User: The target is a polymerase beta nucleotidyltransferase domain-containing protein, and the binder is a nanobody.

Target sequence: MCYTINEIKEKTVPIAREYGVKRMSLFGSYARGNANKESDVDIYIEKGKLKSLIRYYCFVSELEKALDCHVDVVTTGIEDKEFLDTIQSEGVLLYEEQGYGFRE

Starting nanobody: QVQLQESGGGLVQPGGSLRLSCAASGFTLDTQSMRWYRQAPGEEREFVAFIRILTGRTNYADSVKGRFTISRDNGKNTLYLQMNSLKPEDTAVYFCVAGFIFEPDSWGQGTQVTVSS

Folding the sequences together gives this model.
Amino acid sequence: MCYTINEIKEKTVPIAREYGVKRMSLFGSYARGNANKESDVDIYIEKGKLKSLIRYYCFVSELEKALDCHVDVVTTGIEDKEFLDTIQSEGVLLYEEQGYGFRE
Amino acid sequence: QVQLQESGGGLVQPGGSLRLSCAASGFTLDTQSMRWYRQAPGEEREFVAFIRILTGRTNYADSVKGRFTISRDNGKNTLYLQMNSLKPEDTAVYFCVAGFIFEPDSWGQGTQVTVSS
Repeated sequence: MCYTINEIKEKTVPIAREYGVKRMSLFGSYARGNANKESDVDIYIEKGKLKSLIRYYCFVSELEKALDCHVDVVTTGIEDKEFLDTIQSEGVLLYEEQGYGFRE
Repeated sequence: QVQLQESGGGLVQPGGSLRLSCAASGFTLDTQSMRWYRQAPGEEREFVAFIRILTGRTNYADSVKGRFTISRDNGKNTLYLQMNSLKPEDTAVYFCVAGFIFEPDSWGQGTQVTVSS
């Protein structure tokens, strides 16, 4: 295993916060616990304040730099039943933006 | 902006093969994925196969694994679906779909595949 989930969280959460991502989850082999040194880190995001292609690819580049490996980022707008089922069944929440003071 | 045109559908006997093509134009860095979906009369659209543009990773519905192969030709912006060992249950209209980071999906008009003895 290249990284633990906690190591991934420590390296990636500051980047998600900086780019204004609403929600970020780990899926794939790292989330299942069977990753190897050649595994991609598979990340699902809800984009939040990520509004431009330039910022989106800067975000991906920062994740890859922080993890020193390939990162496959999937976002809303993909209609792929098997990916959606995978995210629902195995996703591990890494980051979610905090709400403002209007919550119950 | 992305225009998608499917071709290669037709009538084939069980056990036969077909290769679907999807000619695509207008791809940008916003294009995240290409997919095949299918819809039989009176049924919901069903996922068939997926390919990520950036990584080339593929994924398949359980019902088609081992029989269907999604691929693309980067030089011609063409998506393919090779369908082998076809069954009557594969009869459907097959749609090419482009997925984007910031835009709604784009769908082709579909090509009919009929598997019948």

How does it sit?

Reply: Structures and outcomes here all come from computer prediction, not measurement. Numbering runs sequentially along each chain, without an antibody scheme.

The binder's CDR3 places F102 against target K47, L50 to L53 and Y56, with binder I101 alongside. In CDR2, R52 forms a salt bridge with target D72, and R57 with target D40, D42 and D72. In CDR1, Q32 reaches target Y56, V73 and I78, while framework residues Y37 and F47 meet target E79 and D80.

User: The first round is N59M/F102D. N59 grazes target D80, and F102 fills the patch around target L53. Is binding predicted to be better or worse?

Reply: Worse, with no reliable placement of the binder. A small charged group probably suits that largely nonpolar patch poorly, though N59M could contribute.

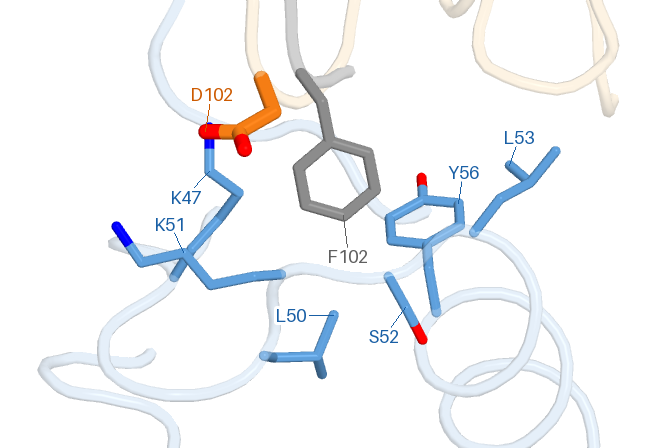
F102D beside target K47, L50 to L53 and Y56, with the old side chain gray, the new one orange and target residues blue. Dashes in these pictures mark polar contacts in a single prediction; the text counts only contacts that most of the models share.

User: Next is L29I/R52Y. L29's backbone hydrogen-bonds to target Y57, and R52 holds target D72 and the V73 backbone. Is it expected to attach better?

Reply: No, less well, and the modelled position is uncertain. Tyrosine cannot replace the salt bridge, which may be the reason.

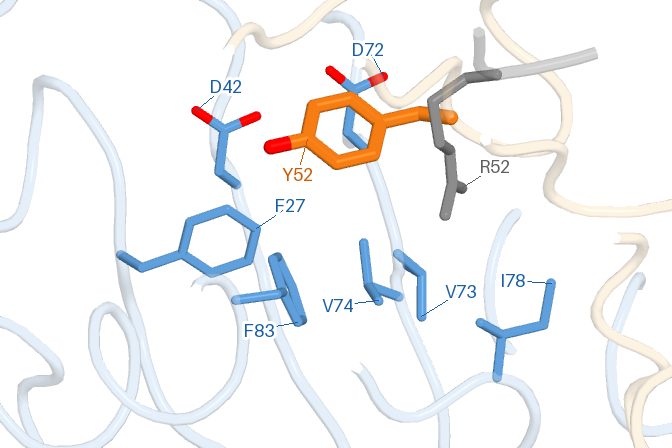
R52Y near target D72, V73 and V74.

User: In L54R/G99E, L54 brushes target Y57 and G99 has no lasting contact. Where does it land?

Reply: Above the starting design in the prediction, so both edits carry forward. R54 lies against target Y57, forms a salt bridge with E64 and hydrogen-bonds to the V71 backbone. Those polar links plausibly help. Binder E99 sits near the like charge of target D80, and its share is unclear.

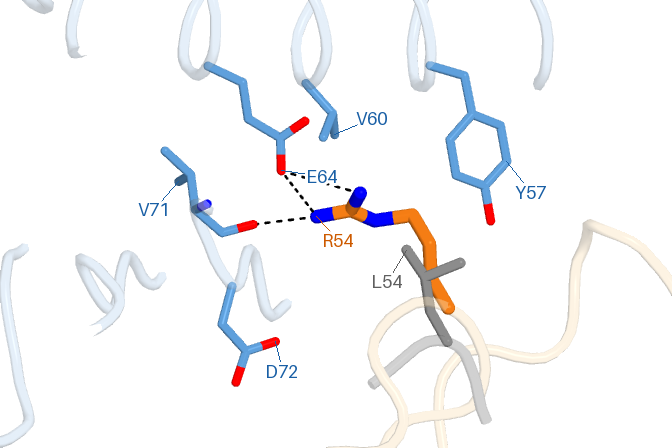
L54R with target Y57, E64 and V71.

User: L29G/R54L changes the residue bonded to target Y57 and the arginine linked to target E64 and V71. Is the prediction better or worse than for the best design so far?

Reply: Far worse, with no trustworthy arrangement. Leucine cannot make arginine's polar links, and glycine may loosen CDR1.

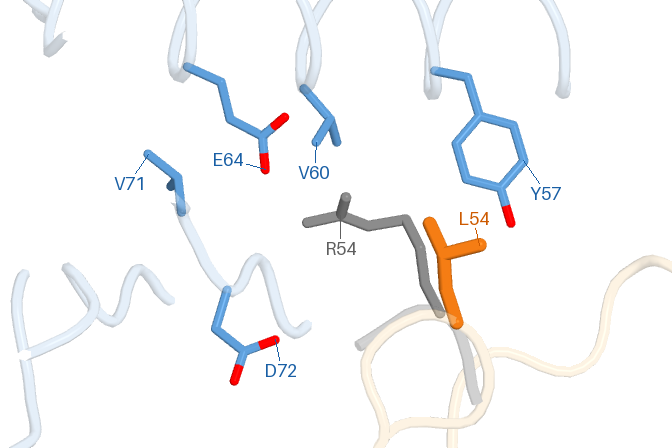
R54L with target Y57, E64 and V71.

User: In D30N/T55S, D30 rests against target L53 and T55 skims target D72. Should it attach better?

Reply: Yes, it is predicted to, and it becomes the best design so far. N30 keeps the L53 contact without a charge, while S55 hydrogen-bonds to target D72. Either change could account for the gain.

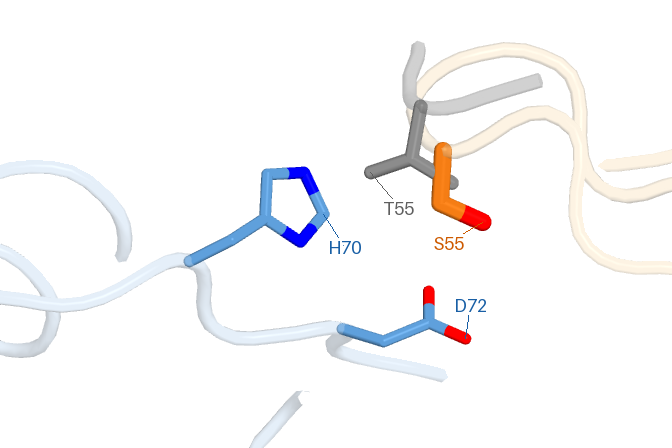
T55S beside target H70 and D72.

User: R35Y/R52Y replaces two arginines. R35 now touches target I78 and pairs with D80, while R52 touches target V74 and pairs with D72. Where does this fall?

Reply: Below the best design so far, as computed. Y35 lies against target D80 and Y52 against V74, but both salt bridges disappear. This acidic surface seems to prefer positive partners.

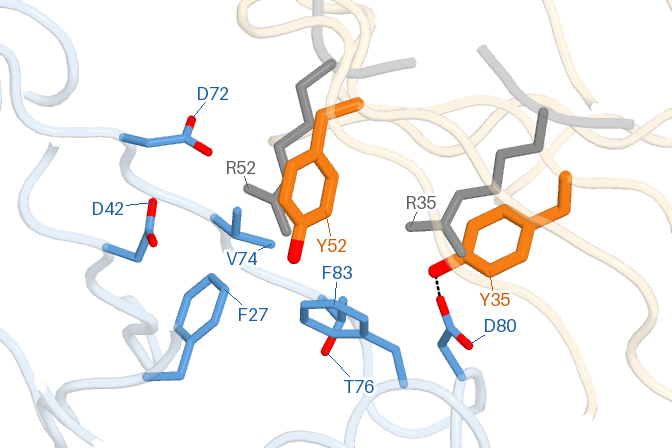
R52Y and R35Y near target D72, V74 and D80.

User: R35N/R54I changes R35, with the same contacts, and R54, which holds target E64 and the V71 backbone. Better or worse?

Reply: Predicted binding is worse. N35 makes no lasting contact, and I54 only brushes target Y57. Both are probably too short, and neither can pair with an acid.

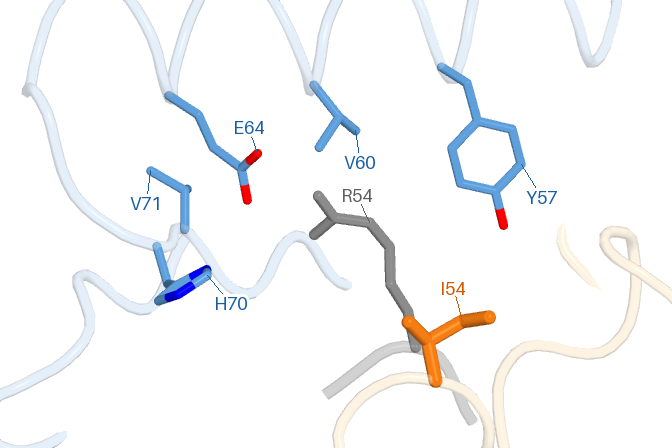
R54I with target Y57, E64 and V71.

User: In S55P/E99I, S55 hydrogen-bonds to target D72 and E99 now leans on target I78. Does modelled attachment improve?

Reply: No, it is far weaker, and the binder has no dependable position. Proline lacks serine's hydroxyl and may distort CDR2, while isoleucine removes a polar group from CDR3.

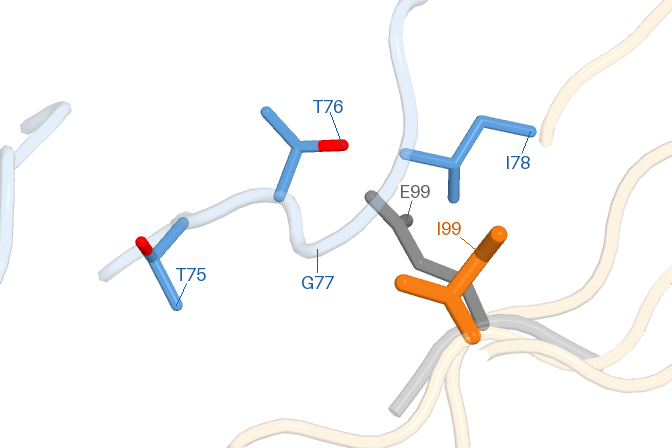
E99I near target T75 to I78.

User: T31I/F100L changes two residues without lasting target contacts. Where does it land?

Reply: Above in the prediction, making it the best design so far. I31 just reaches target Y57, and L100 target T76, too lightly to explain much. The gain may be indirect: binder Q32 and F50 now meet target I78, and binder N59 hydrogen-bonds to target E82, although binder R52 leaves target V74.

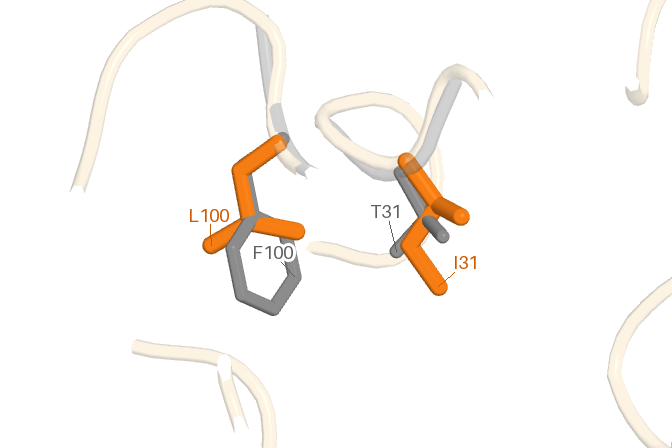
F100L and T31I, with no target residue close enough to draw.

User: In R54Q/L100R, R54 links to target E64, H70 and V71, and L100 grazes target T76. Better or worse?

Reply: Far worse, by prediction. Q54 only skims target E64, V71 and D72, and R100 finds no steady partner. Binder Q32 and F50 also lose target I78. Polarity alone may be insufficient at position 54, though L100R could share the blame.

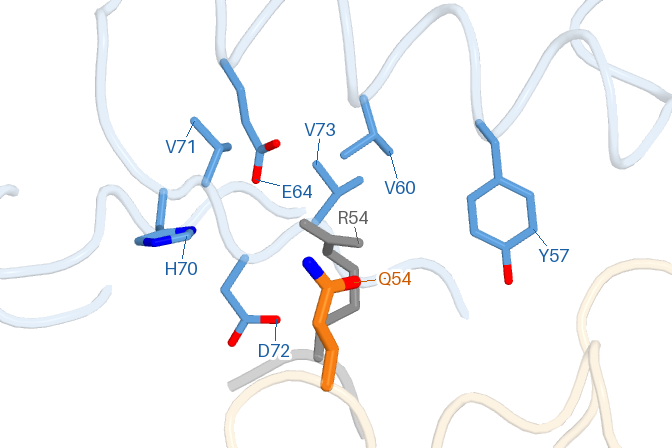
R54Q with target E64, H70, V71 and D72.

User: In F102Y/E103G, F102 covers target K47, L50 to L53 and Y56, while E103 has no regular partner. Is it expected to attach better?

Reply: Yes, and this is now the best design so far. Y102 keeps most of those contacts and adds hydrogen bonds to the backbone of target L50 and S52, while G103 stays clear. Binder S33, R35 and N59 gain contacts with target I78, E79 and D80, respectively. Binder S55 loses its hydrogen bond, and R57 its bridges to target D40 and D42. With so much moving, the credit is hard to assign.

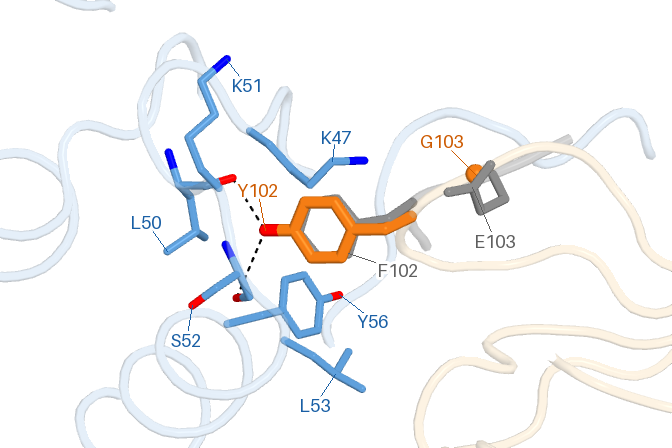
F102Y and E103G with target K47, L50 to L53 and Y56.

User: Then Q32L/E99I. Q32 hydrogen-bonds to the backbone of target T75 and T76, and E99 to that of target E79, despite the like charge. Both touch target I78. Where does it fall?

Reply: Far below in the prediction. The binder shifts, L32 meets target V74, and I99 has no stable contact. Nonpolar side chains cannot supply those hydrogen bonds, which likely position the binder on this loop.

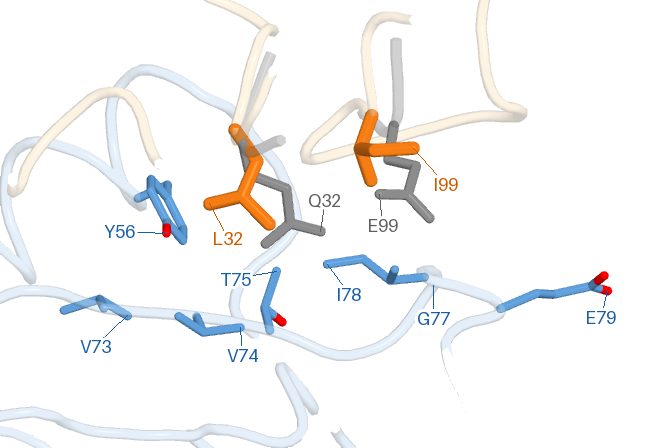
Q32L and E99I near target V74, T75, I78 and E79.

User: In S33D/Y102D, S33 touches target I78 and Y102 spans target K47 and L50 to L53. Better or worse?

Reply: Computed binding is far worse. D33 loses I78, and D102 has only a salt bridge with target K47. One charge pair seems a poor substitute for a broad ring contact, though D33 also brings an acid toward an acidic loop.

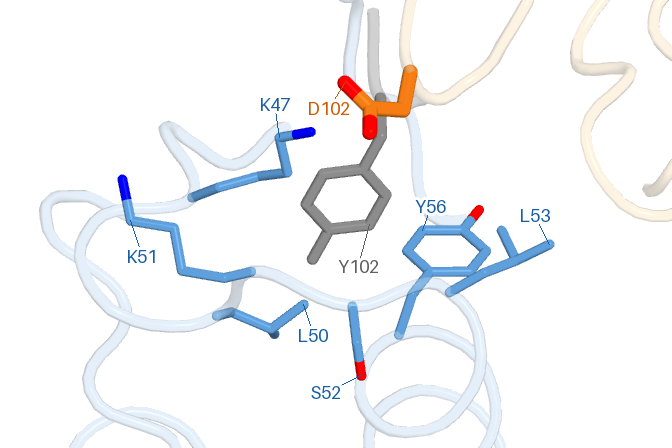
Y102D with target K47, L50 to L53 and Y56.

User: In L29N/F50L, L29's backbone bonds to target Y57 and F50 lies against target I78 and D80. Does predicted attachment improve?

Reply: No, it weakens. N29 keeps the backbone bond, but L50 loses both contacts, and binder Q32, S33 and R35 lose links to the same target loop. The missing ring is the likelier cause, though it is not isolated.

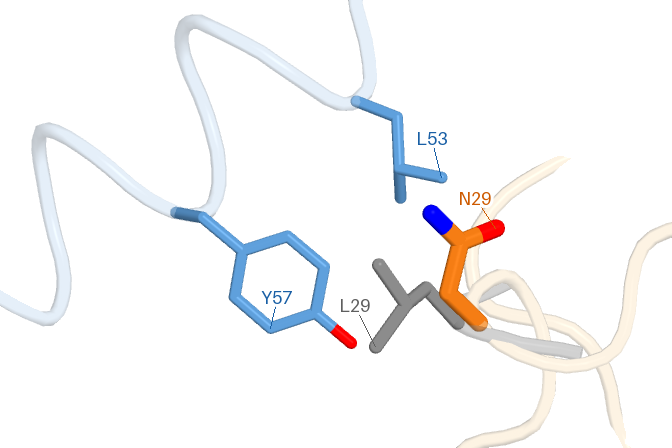
L29N beside target L53 and Y57.

User: Y102F/D105P changes Y102, bonded to the backbone of target L50 and S52, and D105, near the like charge of target E79. Where does it land?

Reply: On par in the prediction, so neither edit is kept. F102 retains the ring contacts without the hydrogen bonds, P105 has no lasting contact, and binder S55 bonds to target D72 again. The ring may matter more than its hydroxyl, unless removing the repulsion offsets a loss.

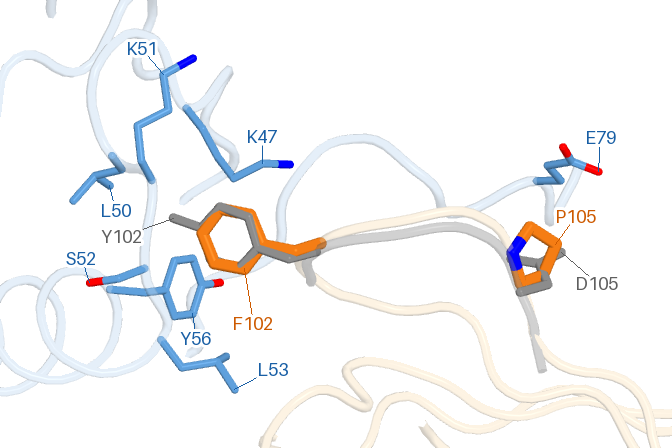
Y102F and D105P with target L50, S52, L53 and E79.

User: In R35F/E99K, R35 pairs with target E79, while E99 touches target I78 and bonds to the E79 backbone. Better or worse?

Reply: Worse, as modelled. F35 merely grazes target D80, and K99 target E79. Lysine looks attractive beside an acid, but it apparently fails to replace the backbone bond, and R35's salt bridge is gone too.

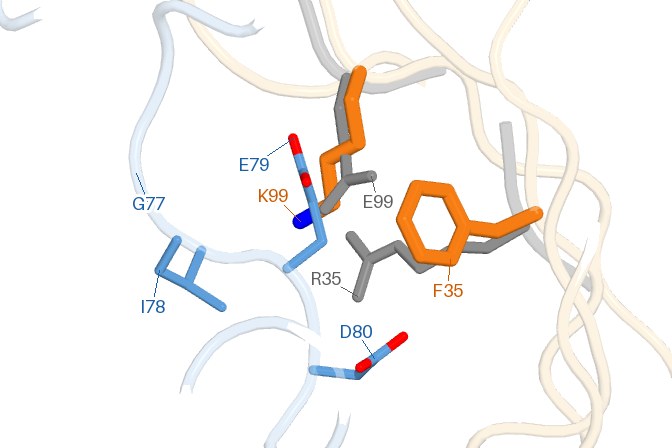
E99K and R35F near target I78, E79 and D80.

User: In S55T/E99L, S55 rests against target D72 and E99 has those same contacts. Should it attach better?

Reply: No, the prediction is far poorer. T55 touches target H70 and D72. L99 keeps target I78 but loses the hydrogen bond, and binder Q32, S33 and R35 lose contacts on that loop. Glutamate may help organize this region, although S55T cannot be excluded as a cause.

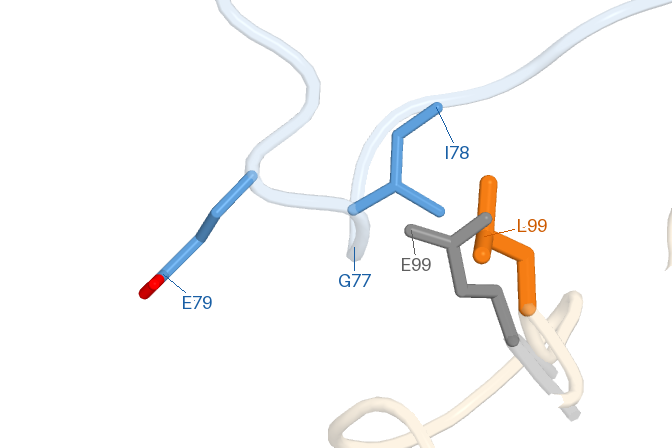
E99L beside target G77, I78 and E79.

User: In F50N/I101L, F50 meets target I78 and D80. I101 touches target L53, Y56 and Y57, with a backbone bond to K47. Where does it fall?

Reply: Below, as computed. L101 preserves those contacts, whereas N50 only brushes target D80. That again suggests the ring at position 50 is useful.

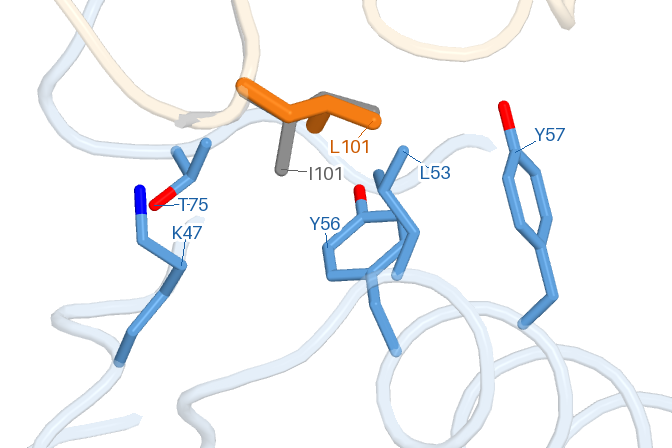
I101L with target K47, L53, Y56 and Y57.

User: In R54K/L100W, R54 links to target E64, H70 and V71, and L100 skims target T76. Better or worse?

Reply: Far worse in the prediction, with no reliable docking. Lysine keeps the charge but lacks arginine's branched hydrogen-bonding head, and tryptophan may crowd CDR3. Either could be responsible.

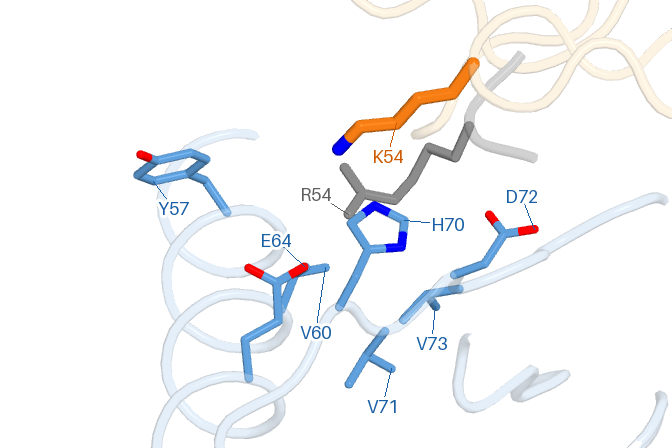
R54K with target E64, H70 and V71.

User: Which design is best overall?

Reply: The one carrying D30N/T31I/L54R/T55S/G99E/F100L/F102Y/E103G. It is predicted to bind far better than the start, with a confidently modelled interface.

Final sequence: QVQLQESGGGLVQPGGSLRLSCAASGFTLNIQSMRWYRQAPGEEREFVAFIRIRSGRTNYADSVKGRFTISRDNGKNTLYLQMNSLKPEDTAVYFCVAELIYGPDSWGQGTQVTVSS

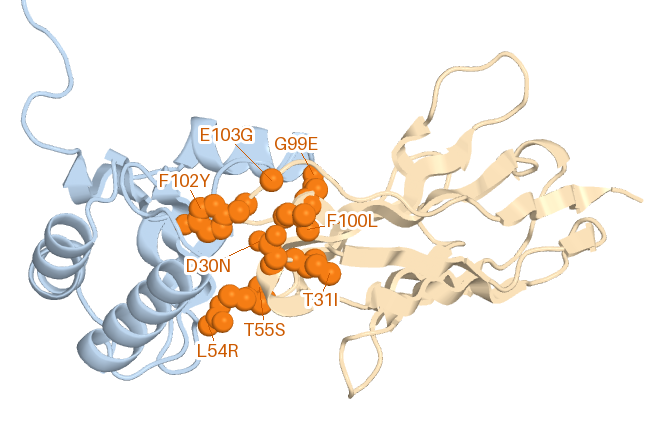
The final complex, with the target pale blue, the binder pale orange and side chains that differ from the start as orange spheres.

User: What does this target want from a binder?

Reply: The predictions favor contact in three regions, though paired edits make each position's role an inference. The target patch from K47 to Y57 suits an aromatic ring at binder position 102, tyrosine or phenylalanine, beside a nonpolar residue at 101.

Target E64 and D72 suit arginines at binder positions 54 and 52, respectively, with a small serine at 55. R54 also reaches target H70 and the V71 backbone.

The target loop from T75 to D80 suits a mixture on the binder: Q32 and E99 for backbone hydrogen bonds, R35 for a salt bridge, and F50 against target I78.

The predictions disfavor aspartate at binder position 102, replacing the arginines at 35, 52 or 54, losing the ring at 50, and nonpolar residues at 32 or 99. Charge alone is an unreliable guide, since every variant that replaces E99 fares worse, even though that glutamate sits beside a target acid.